The binder, a nanobody, covered a mostly helical surface of a hemerythrin-like domain-containing protein from Arhodomonas sp. KWT, where exposed aliphatic side chains lay among charged and polar ones. All structures and effects on binding described here were computed estimates, and none was measured.

Target sequence: MGFLHQLREEQAAIRERLDALERGLAAFHAADHPDARALHDDTLALVQALLPHHVHETQALARCLAAHEGNGRAEALRRAAERVLECGQALLEQLEDIEEDIVIPRDRLPTLGERFITVTREQLRREEQELLDAAEDTLSAGEWRRLAKSHTGATADRG

Starting binder, numbered sequentially rather than by an antibody scheme: QVQLVESGGGLAKPGGSLRLSCVATGTDIILNVAGWYRQAPGKDRELVAEISVFDKINYADSVKGRFTISRDDAKNAVYLQMSDLKSEDTAVYYCNIRNGFIPSKRLPNIDYWGQGTRVTVSS

Backbone model:
């Protein structure tokens, strides 16, 4: 129940935010008087959800699996999470430029938005279809208890 | 409120070892850049080692191969394993936590320091 349930809830929330962001980008592109502030807020909330999800939760799971299968999956997930966050950062920087009236190429925001959404959806699909399945097949009950205990304490320490 | 508590400093002989610990409350070390800096008497504070959100590690040239930085998510701690200690390693060692990923100017920038732990290497 604990650790896996929490991860699945995080994934669902992130998917909902990605859907909302996709709609927001389309609306921004279509608007007579586009306002980057709402997109900035939505993108920021999404990045703030992704950082602990990828770094704090899925990396902990992948490292636990590494004791059974080696480091390949953990390394791949780390690189993928880094790319997701880099794409999110690039989108945030461009939204900030727009809010500051800096001139940018007309297709840059849609390109950055589509890239961020695409890489993030692919990462979530891989987590659900690959990482969670491997962990359920491989990790012992003791390992699951340690993961749940560690991340409950780490979450409480954030404040 | 963020609090960083260093420990593990002390007196060592040349060639010896010490392990420094920094435990954080009020922030997650794994979500930030965590590192160790040192300041010897009469010198500027200098980076010793740091570890990023994505486990990328950066060492000062003077400590490469002798010092190892690591962290423990469960204990919310960052460590500095110091080996083959030399007299020039004598300094006050400081734990630092800062944003390694600053997504927006709408968020507070963090840059927190511990009180320091003294390391003395002498015969």
């Amino acid at each position: 129940m604990g650790f896996l349930h929490q991860l699945r809830e995080e994934q669902a929330a992130i998917r909902e935010r990605l859907d909302a962001l996709e709609r927001g980008l389309a609306a921004f592109h279509a608007a007579d008087h586009p306002d980057a502030r709402a997109l900035h807020d939505d993108t920021l909330a999404l990045v703030q959800a992704l950082l602990p999800h990828h770094v704090h939760e899925t990396q902990a799971l992948a490292r636990c699996l590494a004791a059974h299968e080696g480091n390949g999956r953990a390394e791949a997930l780390r690189r993928a999470a880094e790319r997701v966050l880099e794409c999110g950062q690039a989108l945030l920087e461009q939204l900030e430029d727009i809010e500051e009236d800096i001139v940018i190429p007309r297709d840059r925001l849609p390109t950055l938005g589509e890239r961020f959404i695409t890489v993030t959806r692919e990462q979530l699909r891989r987590e659900e279809q690959e990482l969670l399945d491997a962990a359920e097949d491989t990790l012992s009950a003791g390992e699951w208890r340690r993961l749940a205990k560690s991340h409950t304490g780490a979450t409480a320490d954030r404040g | 409120q963020v609090q960083l508590v260093e420990s593990g400093g002390g007196l060592a002989k040349p060639g010896g070892s010490l392990r420094l610990s920094c435990v954080a409350t009020g922030t997650d070390i794994i979500l930030n850049v965590a590192g160790w800096y040192r300041q010897a008497p009469g010198k500027d504070r200098e980076l010793v080692a740091e570890i990023s959100v994505f486990d990328k590690i950066n060492y000062a040239d003077s400590v490469k191969g002798r010092f190892t930085i690591s962290r423990d998510d469960a204990k919310n701690a960052v460590y500095l394993q110091m080996s083959d200690l030399k007299s020039e390693d004598t300094a006050v060692y400081y734990c630092n936590i800062r944003n390694g990923f600053i997504p927006s100017k709408r968020l507070p920038n963090i840059d927190y320091w511990g009180q320091g732990t003294r390391v003395t290497v002498s015969s």

At the outset, the binder's CDR1 lay near target Val55, its CDR2 near Arg78 to Leu85, and its CDR3 across the region around Leu44 and Glu96. This design was the first baseline, and each mutant was made from, and compared with, the baseline of the time.

The mutant combining F54E, F101L and L107M scored far below the baseline. Binder Phe54 had packed against target Val55, Arg78, Ala81, Glu82 and Leu85, Phe101 against Val47, Leu85 and Gln89, and Leu107 against Leu44 and Gln48. No reliable pose emerged, although a carboxylate near Glu82 and Leu85 was a plausible liability.

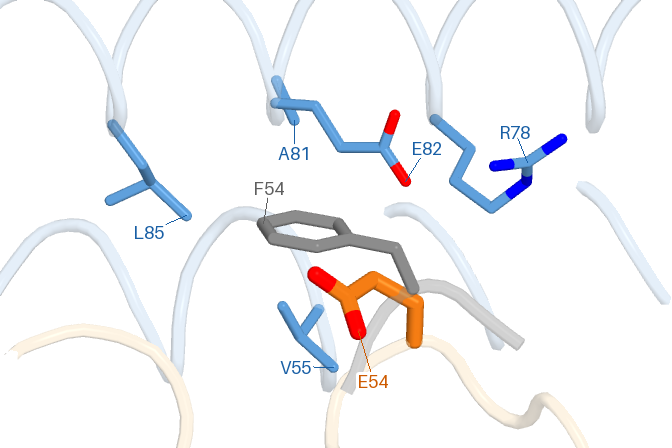
F54E is shown beside target Arg78, Glu82 and Leu85, with the old side chain gray, the new one orange and target residues blue. The close-ups each come from a single predicted structure, whose polar contacts are dashed; only those that persist from model to model count as bonds in the text.

With D55Q and R106Y, predicted binding was much weaker, and the pose was uncertain. Binder Asp55 had only grazed target Arg78, whereas Arg106 had hydrogen-bonded to His40 and formed salt bridges with Asp41 and Glu99. A neutral tyrosine could not supply those ion pairs.

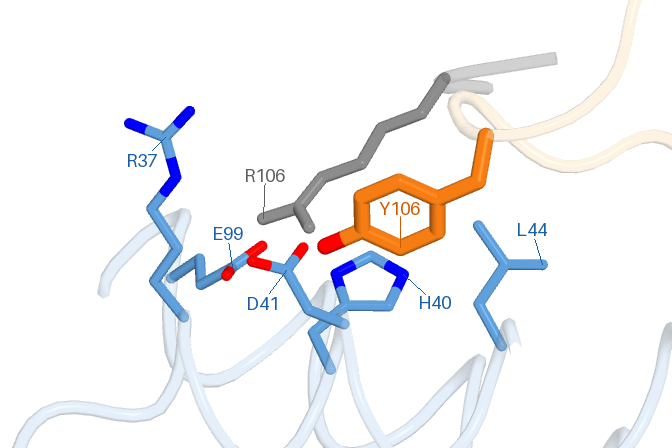
R106Y, laid onto the earlier pose, is shown near target His40, Asp41 and Glu99.

L31F with R106E also scored far below the baseline and gave no dependable pose. Glutamate presumably repelled the target's Asp41 and Glu99, while phenylalanine may have crowded the site that binder Leu31 had occupied on Leu51, Pro52 and Val55.

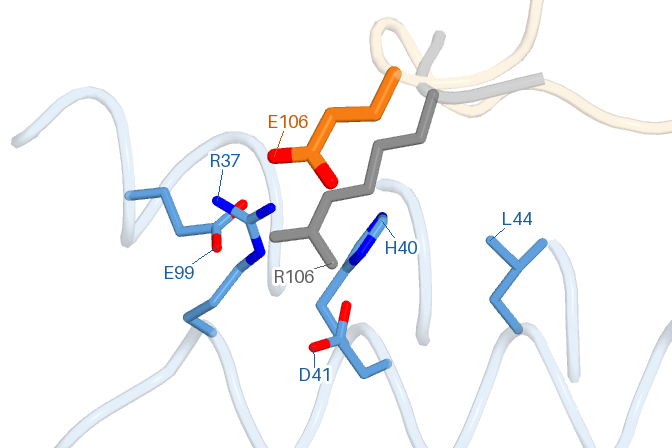
R106E is shown near target His40, Asp41 and Glu99.

The F101L, S104R and R106K mutant was expected to be a much weaker binder. It could not be placed with confidence, although lysine preserved the charge at binder position 106. The lost guanidinium, the smaller residue at 101, or extra bulk where Ser104 had met target His40 and Leu44 could each have contributed.

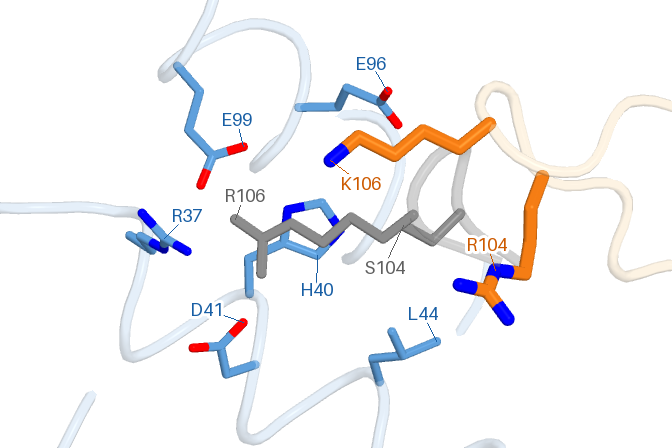
R106K and S104R, laid onto the earlier pose, are shown near target His40, Asp41, Leu44 and Glu99.

K56R with F101Y scored above the starting design and became the baseline. Binder Lys56 had scarcely reached target Glu82, but arginine formed a salt bridge with it, despite the nearby positive charge of Arg78. Tyr101 stayed on Val47 and Leu85, exchanged Gln89 for Leu51, and hydrogen-bonded to the Leu85 backbone. Either change could have accounted for the gain.

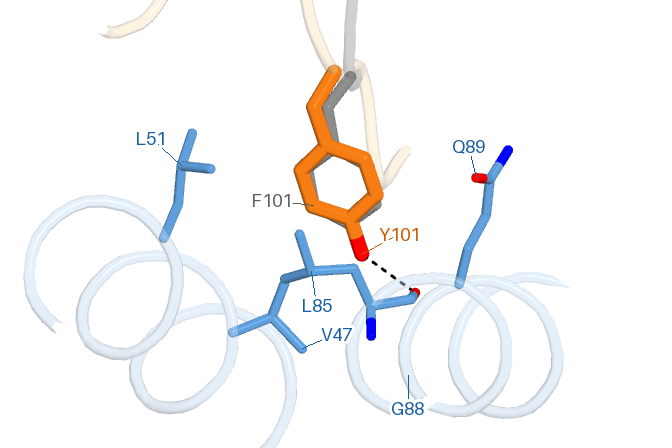
F101Y is shown among target Val47, Leu51, Leu85 and Gln89.

F54M with S104N fell far below this baseline, leaving no trustworthy pose. Flexible methionine may have covered the target's Ala81 and Leu85 less well than a flat ring, and asparagine may have disturbed the hydrogen bond that binder Ser104 by then made to Glu96.

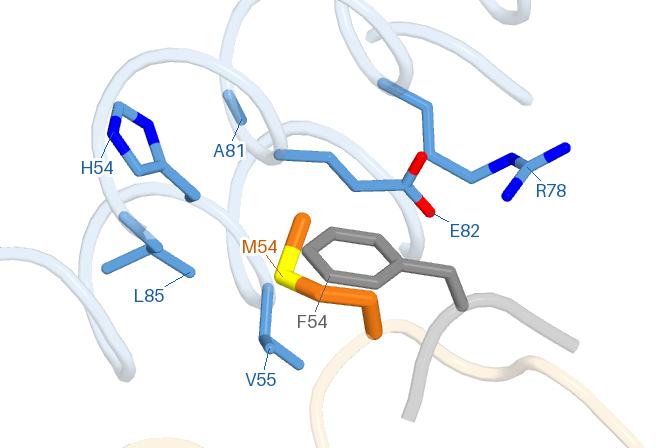
F54M is shown near target Arg78, Ala81, Glu82 and Leu85.

I102P with P103R was expected to be a much stronger binder and was carried forward. Binder Ile102 had only brushed target Gln89, while Pro103 had rested on Leu44 and Val47. Now Pro102 occupied that nonpolar patch and reached Gln48, and Arg103 lay against Gln89 with a backbone hydrogen bond. Tyr101 gave up Val47 and its bond to the Leu85 backbone, gaining Glu86 and Gln89. Moving the proline appeared to have reseated the loop.

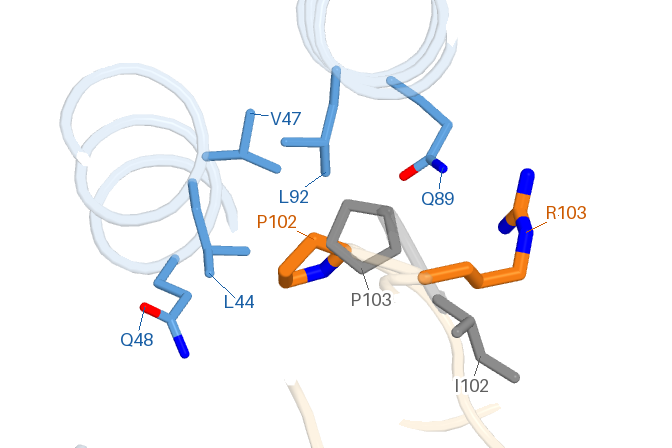
I102P and P103R are shown with target Leu44, Val47, Gln48 and Gln89.

N32L, V53P and K105Y together scored about level with the baseline, which was kept. Binder position 32 made no lasting contact in either form, and proline at 53 lay on target Leu51 as valine had. Tyr105 traded the lysine's salt bridge with Glu100 for packing on His40 and a hydrogen bond to Glu99, perhaps an even exchange.

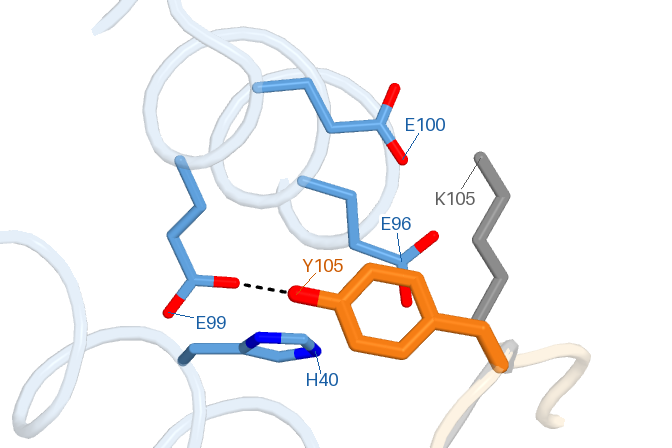
K105Y is shown near target His40, Glu96, Glu99 and Glu100.

The mutant with I30S, G100S and N109R scored above the baseline and replaced it. Binder Ser30 merely skimmed target Val55 and His56, where isoleucine had packed on Val55. Ser100 lightly touched Leu51, and position 109 remained without steady contact. The contacts did not explain the improvement.

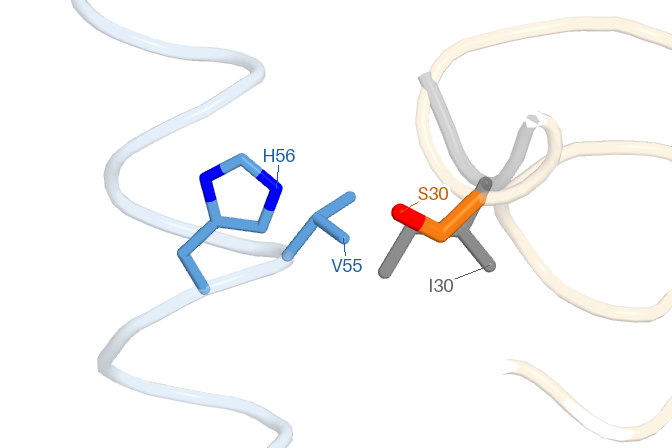
I30S is shown beside target Val55 and His56.

D55S with Y101Q was predicted to bind far more weakly. In this baseline, binder Asp55 formed salt bridges with target Arg63 and Arg78, which serine lost entirely. Gln101 made only glancing contacts where the tyrosine ring had covered Leu85, Glu86 and Gln89. Both charge pairing and packing had thus been given up.

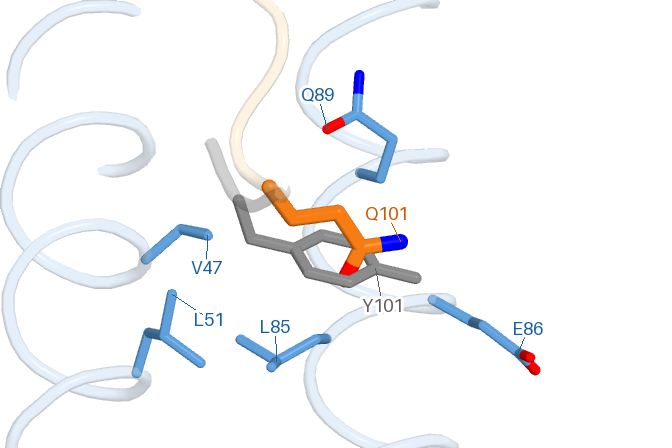
Y101Q is shown near target Leu51, Leu85, Glu86 and Gln89.

R103H and S104H together scored far below the baseline. Binder His103 kept the arginine's contacts with target Gln89. His104 lost the serine's hydrogen bond to Glu96, instead bonding to His40 and packing on it, Leu44 and Leu92. The added packing evidently did not compensate, perhaps because the loop lost both that bond and a positive charge near an acidic surface.

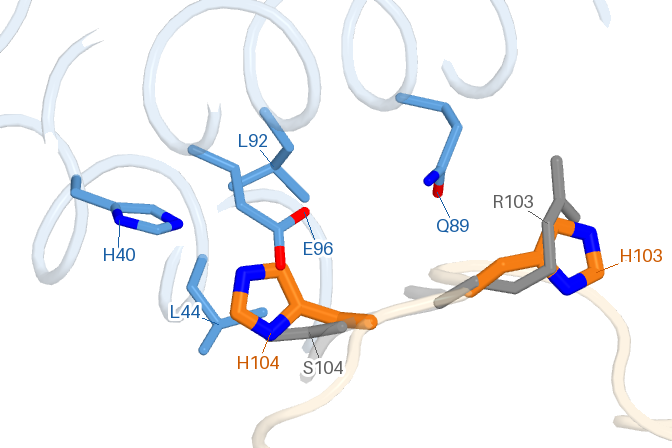
R103H and S104H are shown with target His40, Leu44, Gln89 and Glu96.

A much weaker binder was expected from L31P with D55G. Binder Pro31 barely reached target Leu51, whereas leucine had covered Leu51, Pro52 and Val55, and glycine removed the salt bridges to Arg63 and Arg78. Binder Val53 and Phe54 picked up contact with Val55, apparently an inadequate substitute.

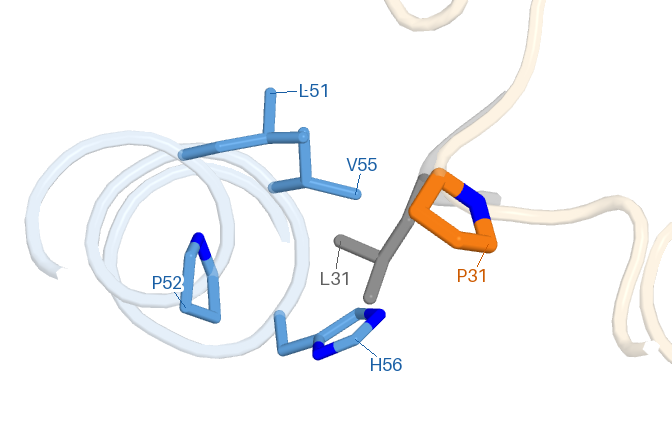
L31P is shown beside target Leu51, Pro52 and Val55.

The F54W, Y101W and R103K mutant scored below the baseline. Binder Trp54 gained target Leu51 and a backbone hydrogen bond to Arg78, but no longer packed on His54 or Arg78. Trp101 matched the tyrosine's contacts, and Lys103 kept the backbone bond to Gln89 without packing on it. Binder Val53 and Asp55 also lost packing, suggesting that the larger ring had displaced CDR2.

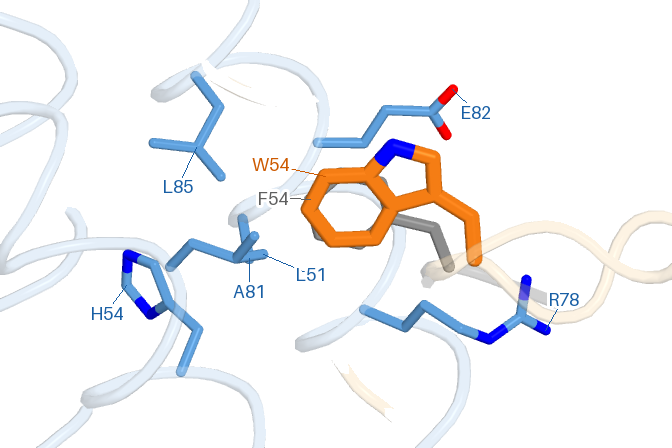
F54W is shown among target Leu51, His54, Arg78 and Leu85.

Y101N with S104N was expected to be a weaker binder. Binder Asn104 kept the hydrogen bond to target Glu96 and added His40 and Leu44, while Pro102 exchanged Leu44 for Leu92. Asn101, however, left Leu85, Glu86 and Gln89 uncovered, the likelier source of the decline.

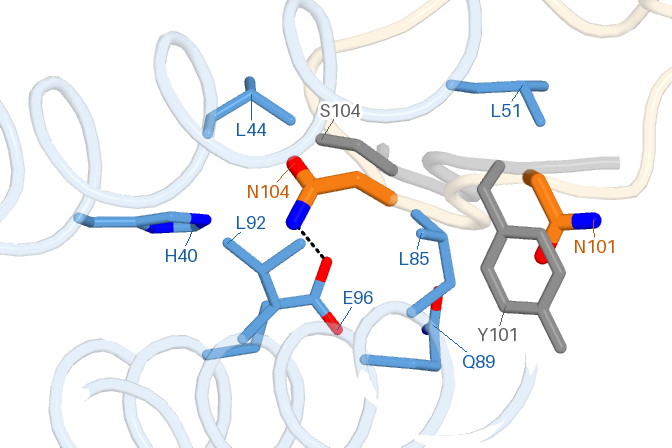
Y101N and S104N are shown with target His40, Leu44, Leu85 and Glu96.

Combining S30I, P102I and K105R gave a mutant that scored far below the baseline. Binder Ile30 packed on target Val55 and His56, and Arg105 retained the lysine's bonds to Glu96 and Glu100. Ile102 shifted from Leu44 toward Leu51, and Tyr101 lost Glu86. Proline's constraint on the loop may have mattered, though this change was not isolated.

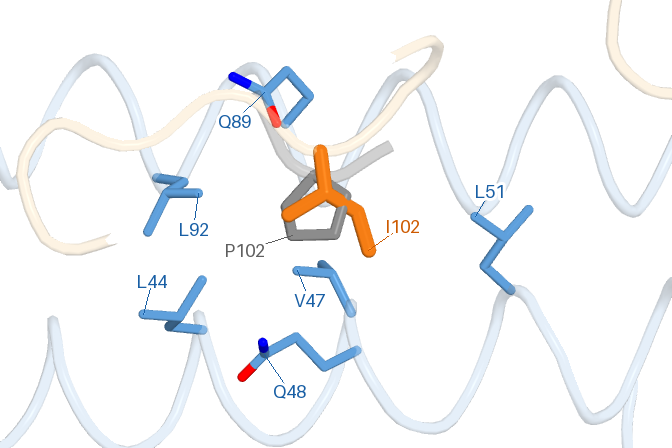
P102I is shown near target Leu44, Val47, Gln48 and Leu51.

For D28Y, S30I and F54L, expected binding was again much weaker. Tyrosine abolished binder Asp28's hydrogen bond to target His56 and its salt bridge with Arg158. Leu54 kept Arg78 and Glu82 but lost His54, Ala81 and Leu85. Ile30 regained packing on Val55, which seemingly did not offset these losses.

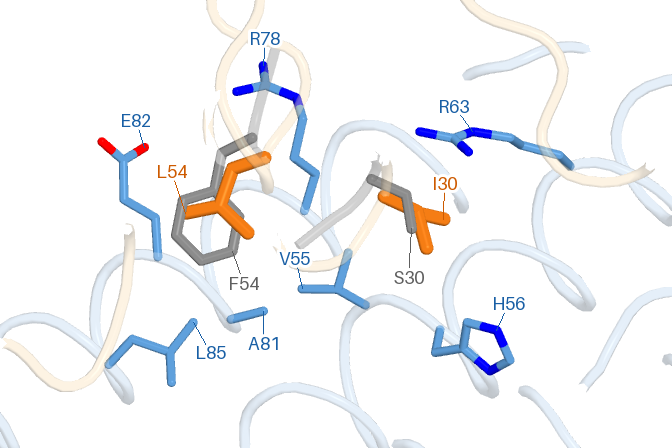
F54L and S30I are shown with target Val55, Arg78, Glu82 and Leu85.

S30L with Y101F left the predicted binding essentially unchanged, and the baseline stood. Binder Leu30 packed on target Val55, and Phe101 kept the tyrosine's contacts with Leu85, Glu86 and Gln89. This suggested that the ring mattered more than its hydroxyl, and that position 30 tolerated a larger side chain.

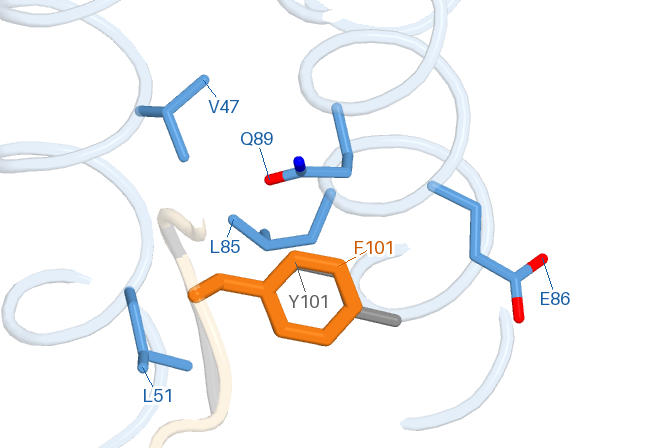
Y101F is shown near target Leu85, Glu86 and Gln89.

The best design carried I30S, K56R, G100S, F101Y, I102P, P103R and N109R. It scored far above the starting design, with a confidently modelled interface.

Final binder: QVQLVESGGGLAKPGGSLRLSCVATGTDISLNVAGWYRQAPGKDRELVAEISVFDRINYADSVKGRFTISRDDAKNAVYLQMSDLKSEDTAVYYCNIRNSYPRSKRLPRIDYWGQGTRVTVSS

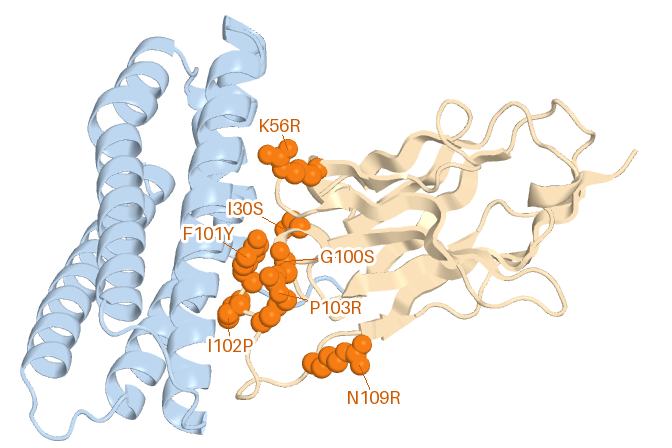
The final complex is shown with the target pale blue, the binder pale orange and side chains differing from the start as orange spheres.

Because changes always came in groups, the preference at each position remained an inference. On the target's nonpolar patches, the predictions favored binder Leu31 over Leu51, Pro52 and Val55, Phe54 over Ala81 and Leu85, tyrosine or phenylalanine at 101 over Leu85 and Gln89, and Pro102 on Leu44 and Val47, followed by Arg103 against Gln89. Around these they favored complementary charges and hydrogen bonds: binder Asp28 toward target Arg158, Asp55 toward Arg63 and Arg78, Arg56 toward Glu82, Ser104 toward Glu96, and Arg106 toward Asp41 and Glu99. Binder positions 30, 32, 53 and 105 appeared more tolerant. The predictions argued against replacing Phe54 or Arg106 even with similar residues, removing the acids at 28 and 55, putting an amide at 101 or a bulky residue at 104, and giving up the proline at 102.